The target, ABC-three component system middle component 6 from Enterobacterales: MILPSKNIKPADSIICSGAYVMDIILNAGRLTFDDILSSLNSVYPKKLNSEQLNLTINFLYILGRIDIKNDEIFATDL

The starting antibody Fv: VH: EVQLVQSGAEVKKPGSSVKVSCKASGGSFRSYRYSWVRQAPGQGLEWMGVIIPSYGNTNYAQKFQGRVTITADESTSTAYMELSSLRSEDTAVYYCAREDLGVYSNVLLYWGQGTLVTVSS VL: NFMLTQPHSVSESPGKTVTISCTRSSGSIKSRYVQWYQQRPGSAPTTVIYENNKRPSGVPDRFSGSIDSSSNSASLTISGLKTEDEADYYCQSYDLSAQSVVFGGGTKLTVL

In silico complex, binder last:
């Protein structure tokens, strides 16, 4: 049986986008979801939509790398 | 009390390099961003770049990309800025400044005393 | 990439009020916080306003900051001017797309 598949490599989509998002947050400090999306898509060759960024943010949050307060996203204290 | 103490004044020849140090006290060194800002005589403030010691992350202003290197040594709580291929227009006072990672976004709240670098033949 | 434009100089008499403008060339002034720094001759800058309108401990309440969306500018207002306020003043914001700190050109305040 051949299943139709999206040839999506989870490690490529989340680990790579996670690194880009962390770079933006570490340089900018606190910023909104929309600020991250706009900045990411202006500086990196791979464009993300809102759904992809949301998955990336959730991944970073679960890893404890970022936190969210008052609709602002920031790196956790190390 | 937060203090940033910089290395002393230097006189350099064109084509050489300079490395300025910034020793930080007050708080955990690795938990902050350390920016470098220069000011040519009679001119305004010019941002050069930043390091985040905990991540080793650096970012440089486009004007200095390729000539500036910013590093940090956590064991001595010291940030460094090295500028290569010096020219007479690089004569300036060089400041280090500390920013918070998450609370005071890109606020240069604490400044070092400045280091005069003179580039002359 | 945007620039922050300040008047080159302003002057006013002791006891009066001065306002120094900081106009952003593109994108909204509200998109990122604005800071203000005071630099007296021969000294390092010090922060007098952060996050648009907040004062660090030790900065007198006669220093205030504001944002005006219609002119796309920030303002530093100093009331009850003192001769010790004579200094250069810089606004600062952050350019997300360039990942860079941006300073205004600076304003020399003279208290006559």
């Amino acid at each position: 049986m051949i299943l139709p598949s999206k040839n999506i490599k989870p490690a490529d989509s989340i680990i790579c986008s996670g690194a880009y998002v962390m770079d933006i947050i570490l340089n900018a400090g606190r910023l909104t979801f929309d600020d991250i999306l706009s900045s990411l898509n202006s500086v990196y060759p791979k464009k993300l939509n809102s759904e992809q960024l949301n998955l990336t943010i959730n991944f970073l949050y679960i890893l404890g790398r970022i936190d969210i307060k008052n609709d602002e996203i920031f790196a956790t204290d190390l | 009390e937060v203090q940033l103490v910089q290395s002393g004044a230097e006189v350099k020849k064109p084509g050489s390099s300079v490395k300025v140090s910034c020793k930080a006290s007050g708080g955990s060194f690795r938990s902050y961003r350390y920016s470098w800002v220069r000011q040519a005589p009679g001119q305004g403030l010019e941002w050069m770049g930043v390091i985040i010691p905990s991540y080793g992350n650096t970012n440089y202003a486009q004007k200095f990309q390729g000539r500036v290197t910013i590093t940090a040594d956590e064991s001595t709580s010291t940030a460094y800025m090295e500028l290569s291929s010096l020219r007479s227009e690089d004569t300036a006072v060089y400041y280090c400044a500390r920013e918070d990672l998450g609370v005071y976004s890109n606020v240069l709240l604490y400044w070092g005393q400045g280091t005069l670098v003179t580039v002359s033949s | 990439n945007f620039m922050l434009t300040q008047p080159h100089s302003v002057s006013e008499s002791p006891g009066k009020t001065v306002t120094i403008s900081c106009t952003r060339s593109s994108g909204s002034i509200k998109s990122r916080y604005v800071q203000w720094y005071q630099q007296r001759p021969g000294s390092a800058p010090t922060t007098v306003i952060y996050e648009n309108n907040k004062r660090p401990s030790g900065v007198p309440d006669r220093f205030s900051g504001s944002i005006d969306s219609s002119s796309n500018s920030a303002s530093l207002t100093i009331s009850g001017l003192k001769t010790e306020d004579e200094a250069d003043y810089y606004c600062q914001s952050y350019d997300l797309s360039a990942q860079s700190v941006v300073f205004g050109g600076g304003t020399k305040l003279t208290v006559l």

The site centres on the end of a target helix, Met22 to Ala28, and the loop that follows, where backbone groups are open to hydrogen bonding. Asp35, Ser39 and Val43 form one flank, and the C-terminal stretch from Phe74 to Leu78 forms another. Binder residues carry H: or L: for the heavy or light chain, target residues have no prefix, and numbering runs sequentially along each chain.

All the structures and binding effects here are computed predictions, not laboratory measurements. Each round makes one swap in the incumbent, the best design so far.

## Round 1: L:Tyr94

Computed against the starting design, L:tyrosine 94 to alanine is negative for binding. This CDR-L3 ring lies against Asn27 and Ala28 in the middle of the site. With alanine the complex cannot be modelled confidently, perhaps because a methyl group leaves the helix end uncovered.

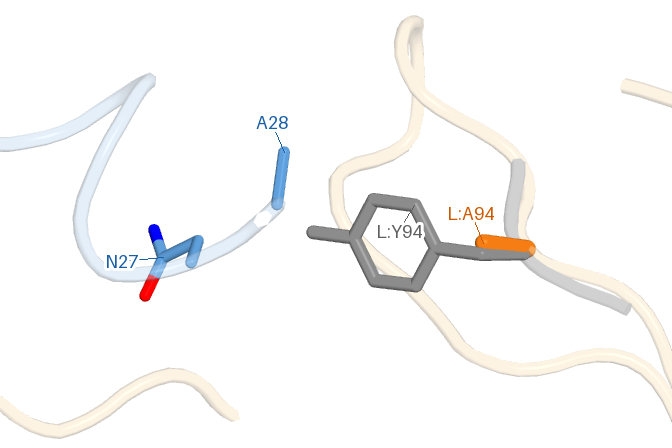
L:tyrosine 94 to alanine, with the old side chain gray, the new one orange, and target Asn27 and Ala28 blue. Each close-up shows one of several predicted models, with close polar atoms joined by dashes; some don't hold up in repeat predictions, and the text doesn't count them.

## Round 2: L:Gln99

With L:glutamine 99 to methionine, the predicted interaction loses strength against the incumbent. The CDR-L3 glutamine hydrogen-bonds to Asp23, whereas methionine only rests against Asp23 and Asn27. L:Arg32 also loses its bond to the Arg30 backbone, and L:Tyr94 its contact with Asn27. The new packing apparently cannot repay those losses.

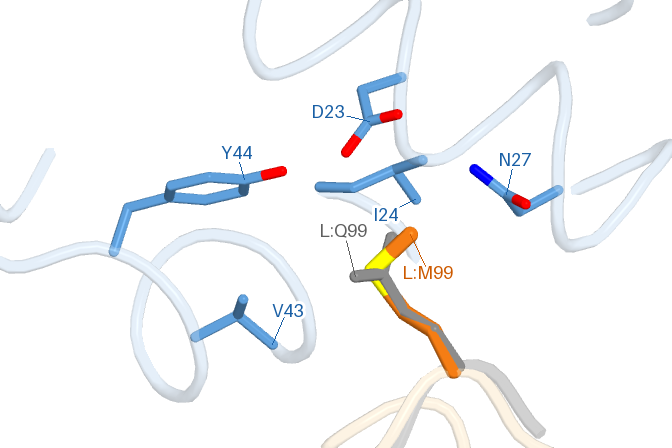
L:glutamine 99 to methionine, near target Asp23, Asn27 and Val43.

## Round 3: H:Arg33

If H:arginine 33 to glutamate is engineered into this binder, the target is expected to find it a far looser partner. From CDR-H1, the arginine hydrogen-bonds to the Leu26 backbone. Glutamate cannot donate to a carbonyl and brings the opposite charge, which may explain why no reliable binding mode emerges.

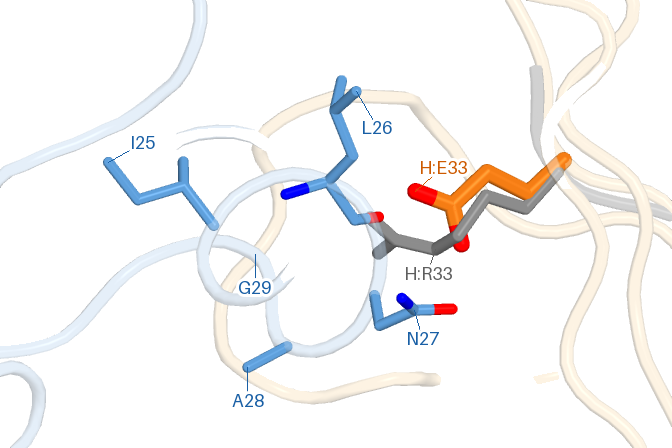
H:arginine 33 to glutamate, laid onto the earlier design's pose beside target Ile25 to Gly29.

## Round 4: L:Tyr33

If you swap L:tyrosine 33 to arginine, predicted binding stays about where it was. The CDR-L1 tyrosine only grazes Glu72, while arginine forms a salt bridge with it. Elsewhere, H:Ser54 meets Leu78 and H:Asn106 leaves Ala28. A peripheral ion pair probably earns little more than it costs in shed water. The swap is not kept.

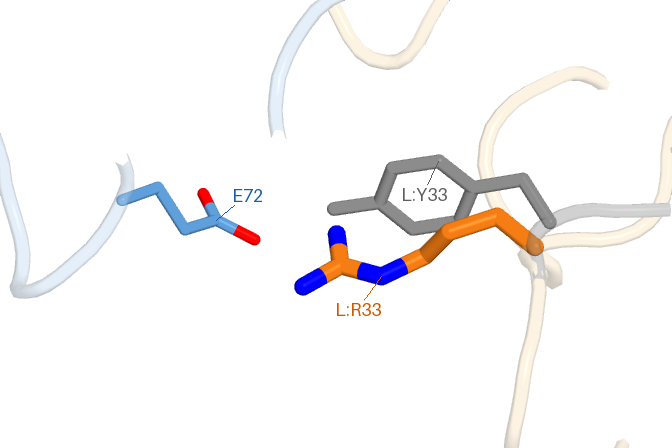
L:tyrosine 33 to arginine, with target Glu72.

## Round 5: L:Leu96

Compared with the incumbent, L:leucine 96 to phenylalanine produces roughly equivalent modelled binding. Leucine in CDR-L3 touches Asp35; phenylalanine also reaches Ala28 and Leu31, and its backbone bonds to Ser39. H:Tyr55 gains a bond to the Thr76 backbone, and L:Gln99 a contact with Val43. Why these additions bring no benefit is unclear, and leucine stays.

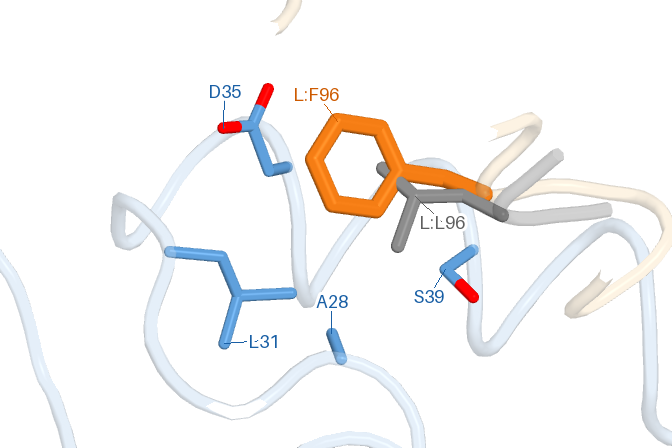
L:leucine 96 to phenylalanine, among target Ala28, Leu31, Asp35 and Ser39.

## Round 6: L:Tyr94

The computed effect of L:tyrosine 94 to threonine is strongly negative for binding. The ring's contact with Asn27 and Ala28 gives way to an uncertain complex. Threonine offers a hydroxyl but, like alanine, is short, suggesting that tyrosine's reach and broad face are what matter.

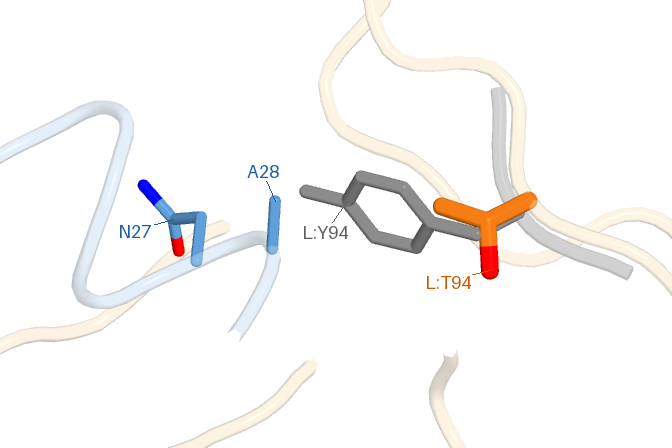
L:tyrosine 94 to threonine, beside target Asn27 and Ala28.

## Round 7: H:Arg33

The modelled interaction loses a great deal of strength with H:arginine 33 to phenylalanine. Where arginine bonded to the Leu26 backbone, the variant cannot be placed with confidence. Neither glutamate nor phenylalanine has a side-chain donor, so I infer that this position needs one, possibly with a positive charge.

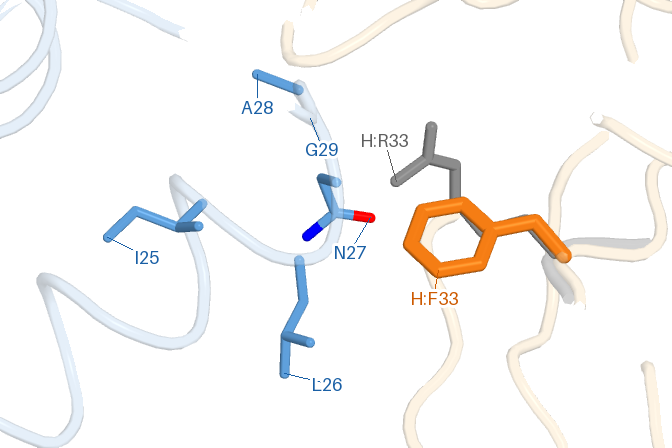
H:arginine 33 to phenylalanine, superposed on the earlier design's pose near target Leu26 and Asn27.

## Round 8: H:Tyr55

Build in H:tyrosine 55 to arginine, and the target is predicted to find an essentially unchanged partner. The CDR-H2 tyrosine covers a hydrophobic patch of Met22, Leu26 and Leu78. Arginine retains only Leu26 and sits near the like charge of Arg65. New contacts from H:Tyr104 to Gly29 and Ala75 may compensate. Tyrosine is retained.

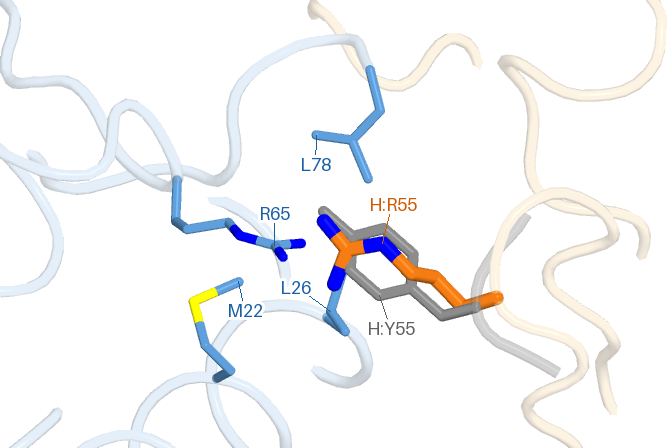
H:tyrosine 55 to arginine, with target Met22, Leu26, Arg65 and Leu78.

## Round 9: H:Leu101

If you change H:leucine 101 to proline, computed binding more or less stays put. This CDR-H3 leucine merely brushes Leu26 and Gly29, so there is presumably little to lose. Proline makes no lasting contact, though L:Gln99 picks up Val43. The starting design remains the incumbent.

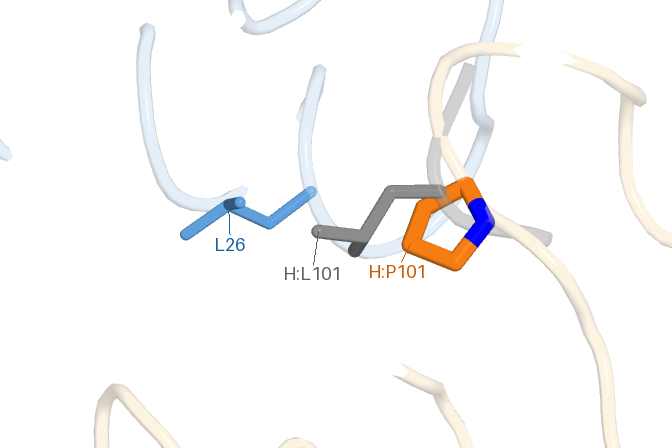
H:leucine 101 to proline, near target Leu26.

## Round 10: H:Gly102

Set against the incumbent, H:glycine 102 to serine produces tighter predicted binding. Glycine hardly reaches Arg30, whereas serine settles against Phe74, and H:Asn59 gains a hydrogen bond to Asn27. A small side chain may both fill space and steady CDR-H3, since glycine leaves a backbone unusually flexible. The serine is carried forward.

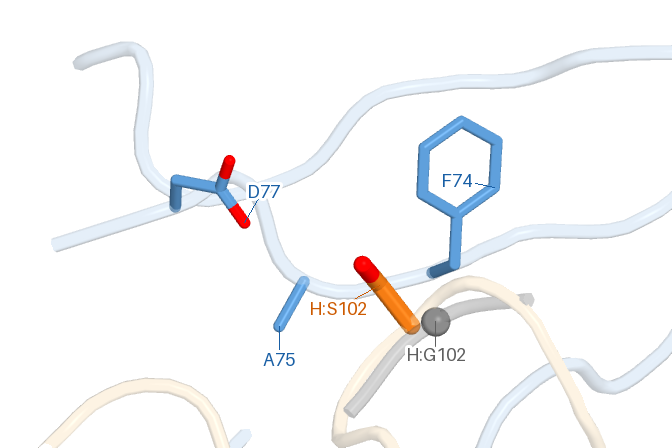
H:glycine 102 to serine, with target Phe74, Ala75 and Asp77.

## Round 11: H:Leu109

Computed against the new incumbent, H:leucine 109 to phenylalanine is positive for binding. Neither residue holds a contact with the target, and elsewhere L:Leu96 loses one with Leu31, so the contacts do not explain the gain. Support for the base of CDR-H3 is only a guess. Phenylalanine joins the incumbent.

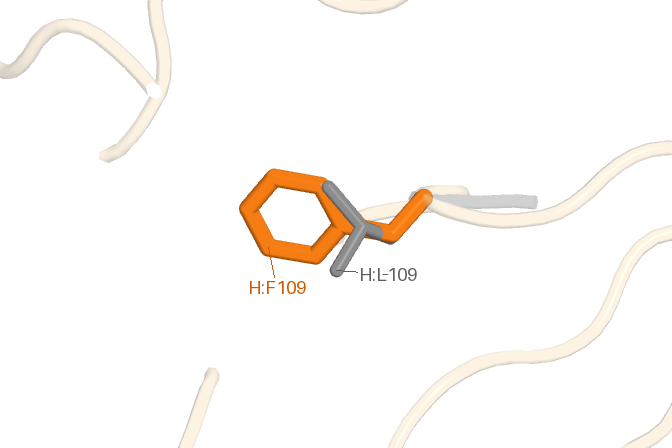
H:leucine 109 to phenylalanine, with no target residue close enough to draw.

## Round 12: H:Asn59

With H:asparagine 59 to aspartate, the predicted interaction is far weaker than the incumbent's. The CDR-H2 asparagine hydrogen-bonds to Asn27, while the aspartate variant yields no trustworthy arrangement. The two side chains are nearly the same shape, which points to the lost amide donor or the added negative charge.

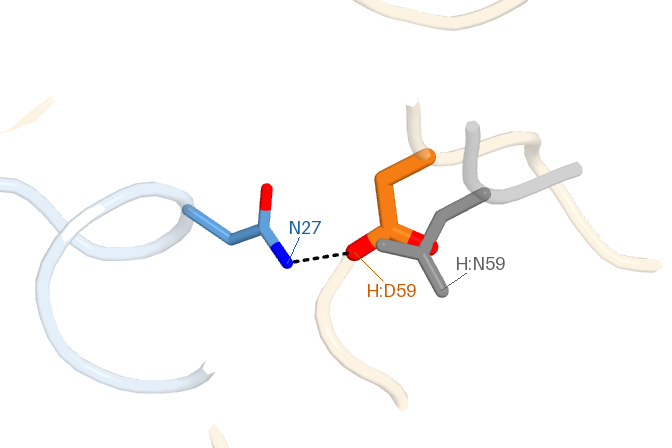
H:asparagine 59 to aspartate, beside target Asn27.

## Round 13: H:Asn57

If H:asparagine 57 to histidine is engineered in, the target is expected to find a far tighter partner. Asparagine in CDR-H2 bonds to Asp23; histidine instead lies against Asp23 and Leu26 and bonds to Asn27. Its flat, polar ring seems suited to this mixed helix surface.

The neighbours adjust too. H:Ser31 bonds to Asp77, H:Tyr55 gains contact with Met22, and H:Arg33 trades packing against Asn27 for a bond to its backbone. H:Ile52 slips off Asn27, and H:Asn106 off Ala28. The histidine is kept.

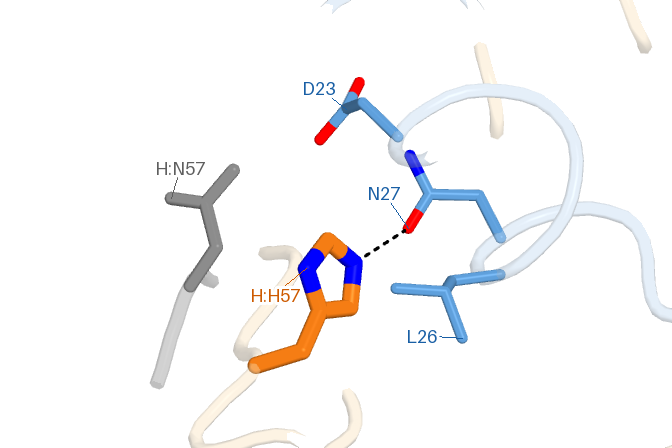
H:asparagine 57 to histidine, with target Asp23, Leu26 and Asn27.

## Round 14: H:Asn106

If you swap H:asparagine 106 to tryptophan, modelled binding drops sharply. Tryptophan preserves this CDR-H3 position's bond to the Asn27 backbone and adds packing against Asn27 and Ala28, while H:Arg30, H:Tyr104 and L:Leu96 gain contacts. However, the bonds from H:Asn59 to Asn27 and from the H:Ser102 backbone to Arg30 disappear, as does H:Leu101's contact with Asp77. The bulky indole probably pushes the interface into a poorer fit.

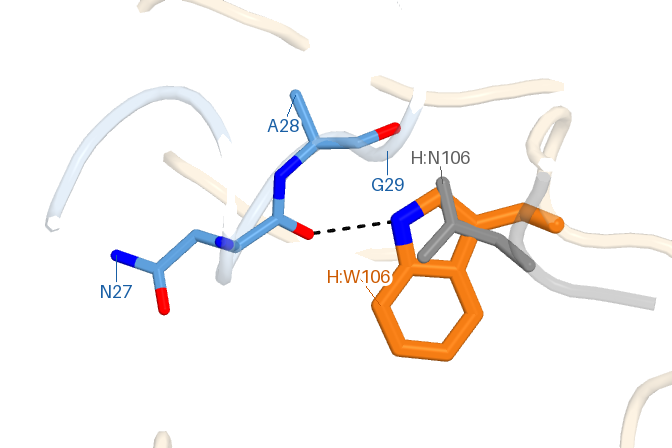
H:asparagine 106 to tryptophan, beside target Asn27, Ala28 and Gly29.

## Round 15: H:Tyr55

Compared with the incumbent, H:tyrosine 55 to leucine produces much looser predicted binding. By now tyrosine spans Met22, Leu26, Ala75 and Leu78 and bonds to the Thr76 backbone. Leucine reaches only Leu26; H:Ser31 and H:Leu101 both lose Asp77, and H:Asn59 its bond to Asn27. Since arginine was tolerated, length and a polar tip may matter more than hydrophobicity, although that swap was made in an earlier incumbent.

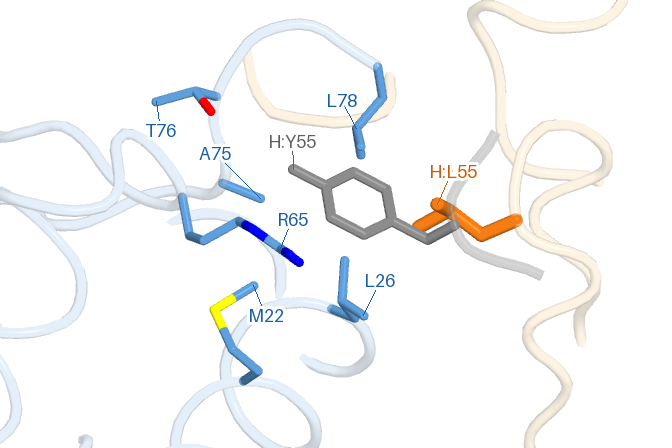
H:tyrosine 55 to leucine, among target Met22, Leu26, Ala75, Thr76 and Leu78.

## The final design

The best design combines H:glycine 102 to serine, H:leucine 109 to phenylalanine and H:asparagine 57 to histidine. It is predicted to bind far better than the start, with a confidently modelled interface.

Its sequence: VH: EVQLVQSGAEVKKPGSSVKVSCKASGGSFRSYRYSWVRQAPGQGLEWMGVIIPSYGHTNYAQKFQGRVTITADESTSTAYMELSSLRSEDTAVYYCAREDLSVYSNVLFYWGQGTLVTVSS VL: NFMLTQPHSVSESPGKTVTISCTRSSGSIKSRYVQWYQQRPGSAPTTVIYENNKRPSGVPDRFSGSIDSSSNSASLTISGLKTEDEADYYCQSYDLSAQSVVFGGGTKLTVL

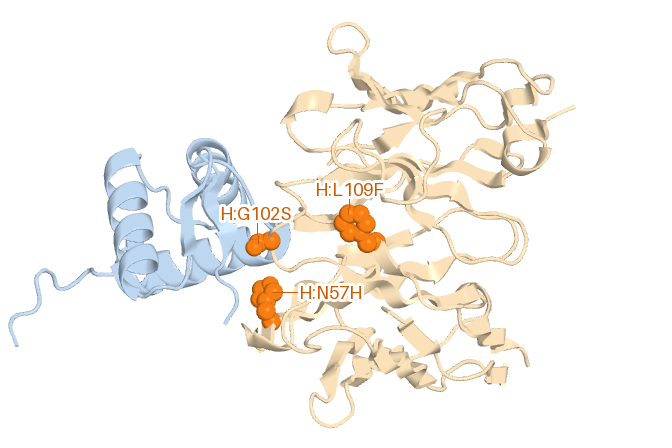
The whole final complex, with the target pale blue, the binder pale orange and the changed side chains as orange spheres.

## What this target wants

The predictions favor a binder that surrounds Leu26, Asn27 and Ala28 with hydrogen-bonding groups and flat rings. H:Arg33, H:Ser105, H:Asn106 and L:Arg32 engage the backbone there, and L:Tyr94 covers the helix end. Histidine at H:57 and a neutral amide at H:59 hold Asn27. Toward the target's C terminus, the models prefer a long, polar-tipped residue such as tyrosine at H:55, and serine over glycine at H:102. Phenylalanine at H:109 appears to help indirectly.

They disfavor shortening L:Tyr94 or H:Tyr55, removing the donors at H:33, H:59 or L:99, and crowding H:106 with a large ring. Both acidic swaps near the helix end fare especially badly, while an added salt bridge at L:33 or a larger ring at L:96 leaves predicted binding about the same.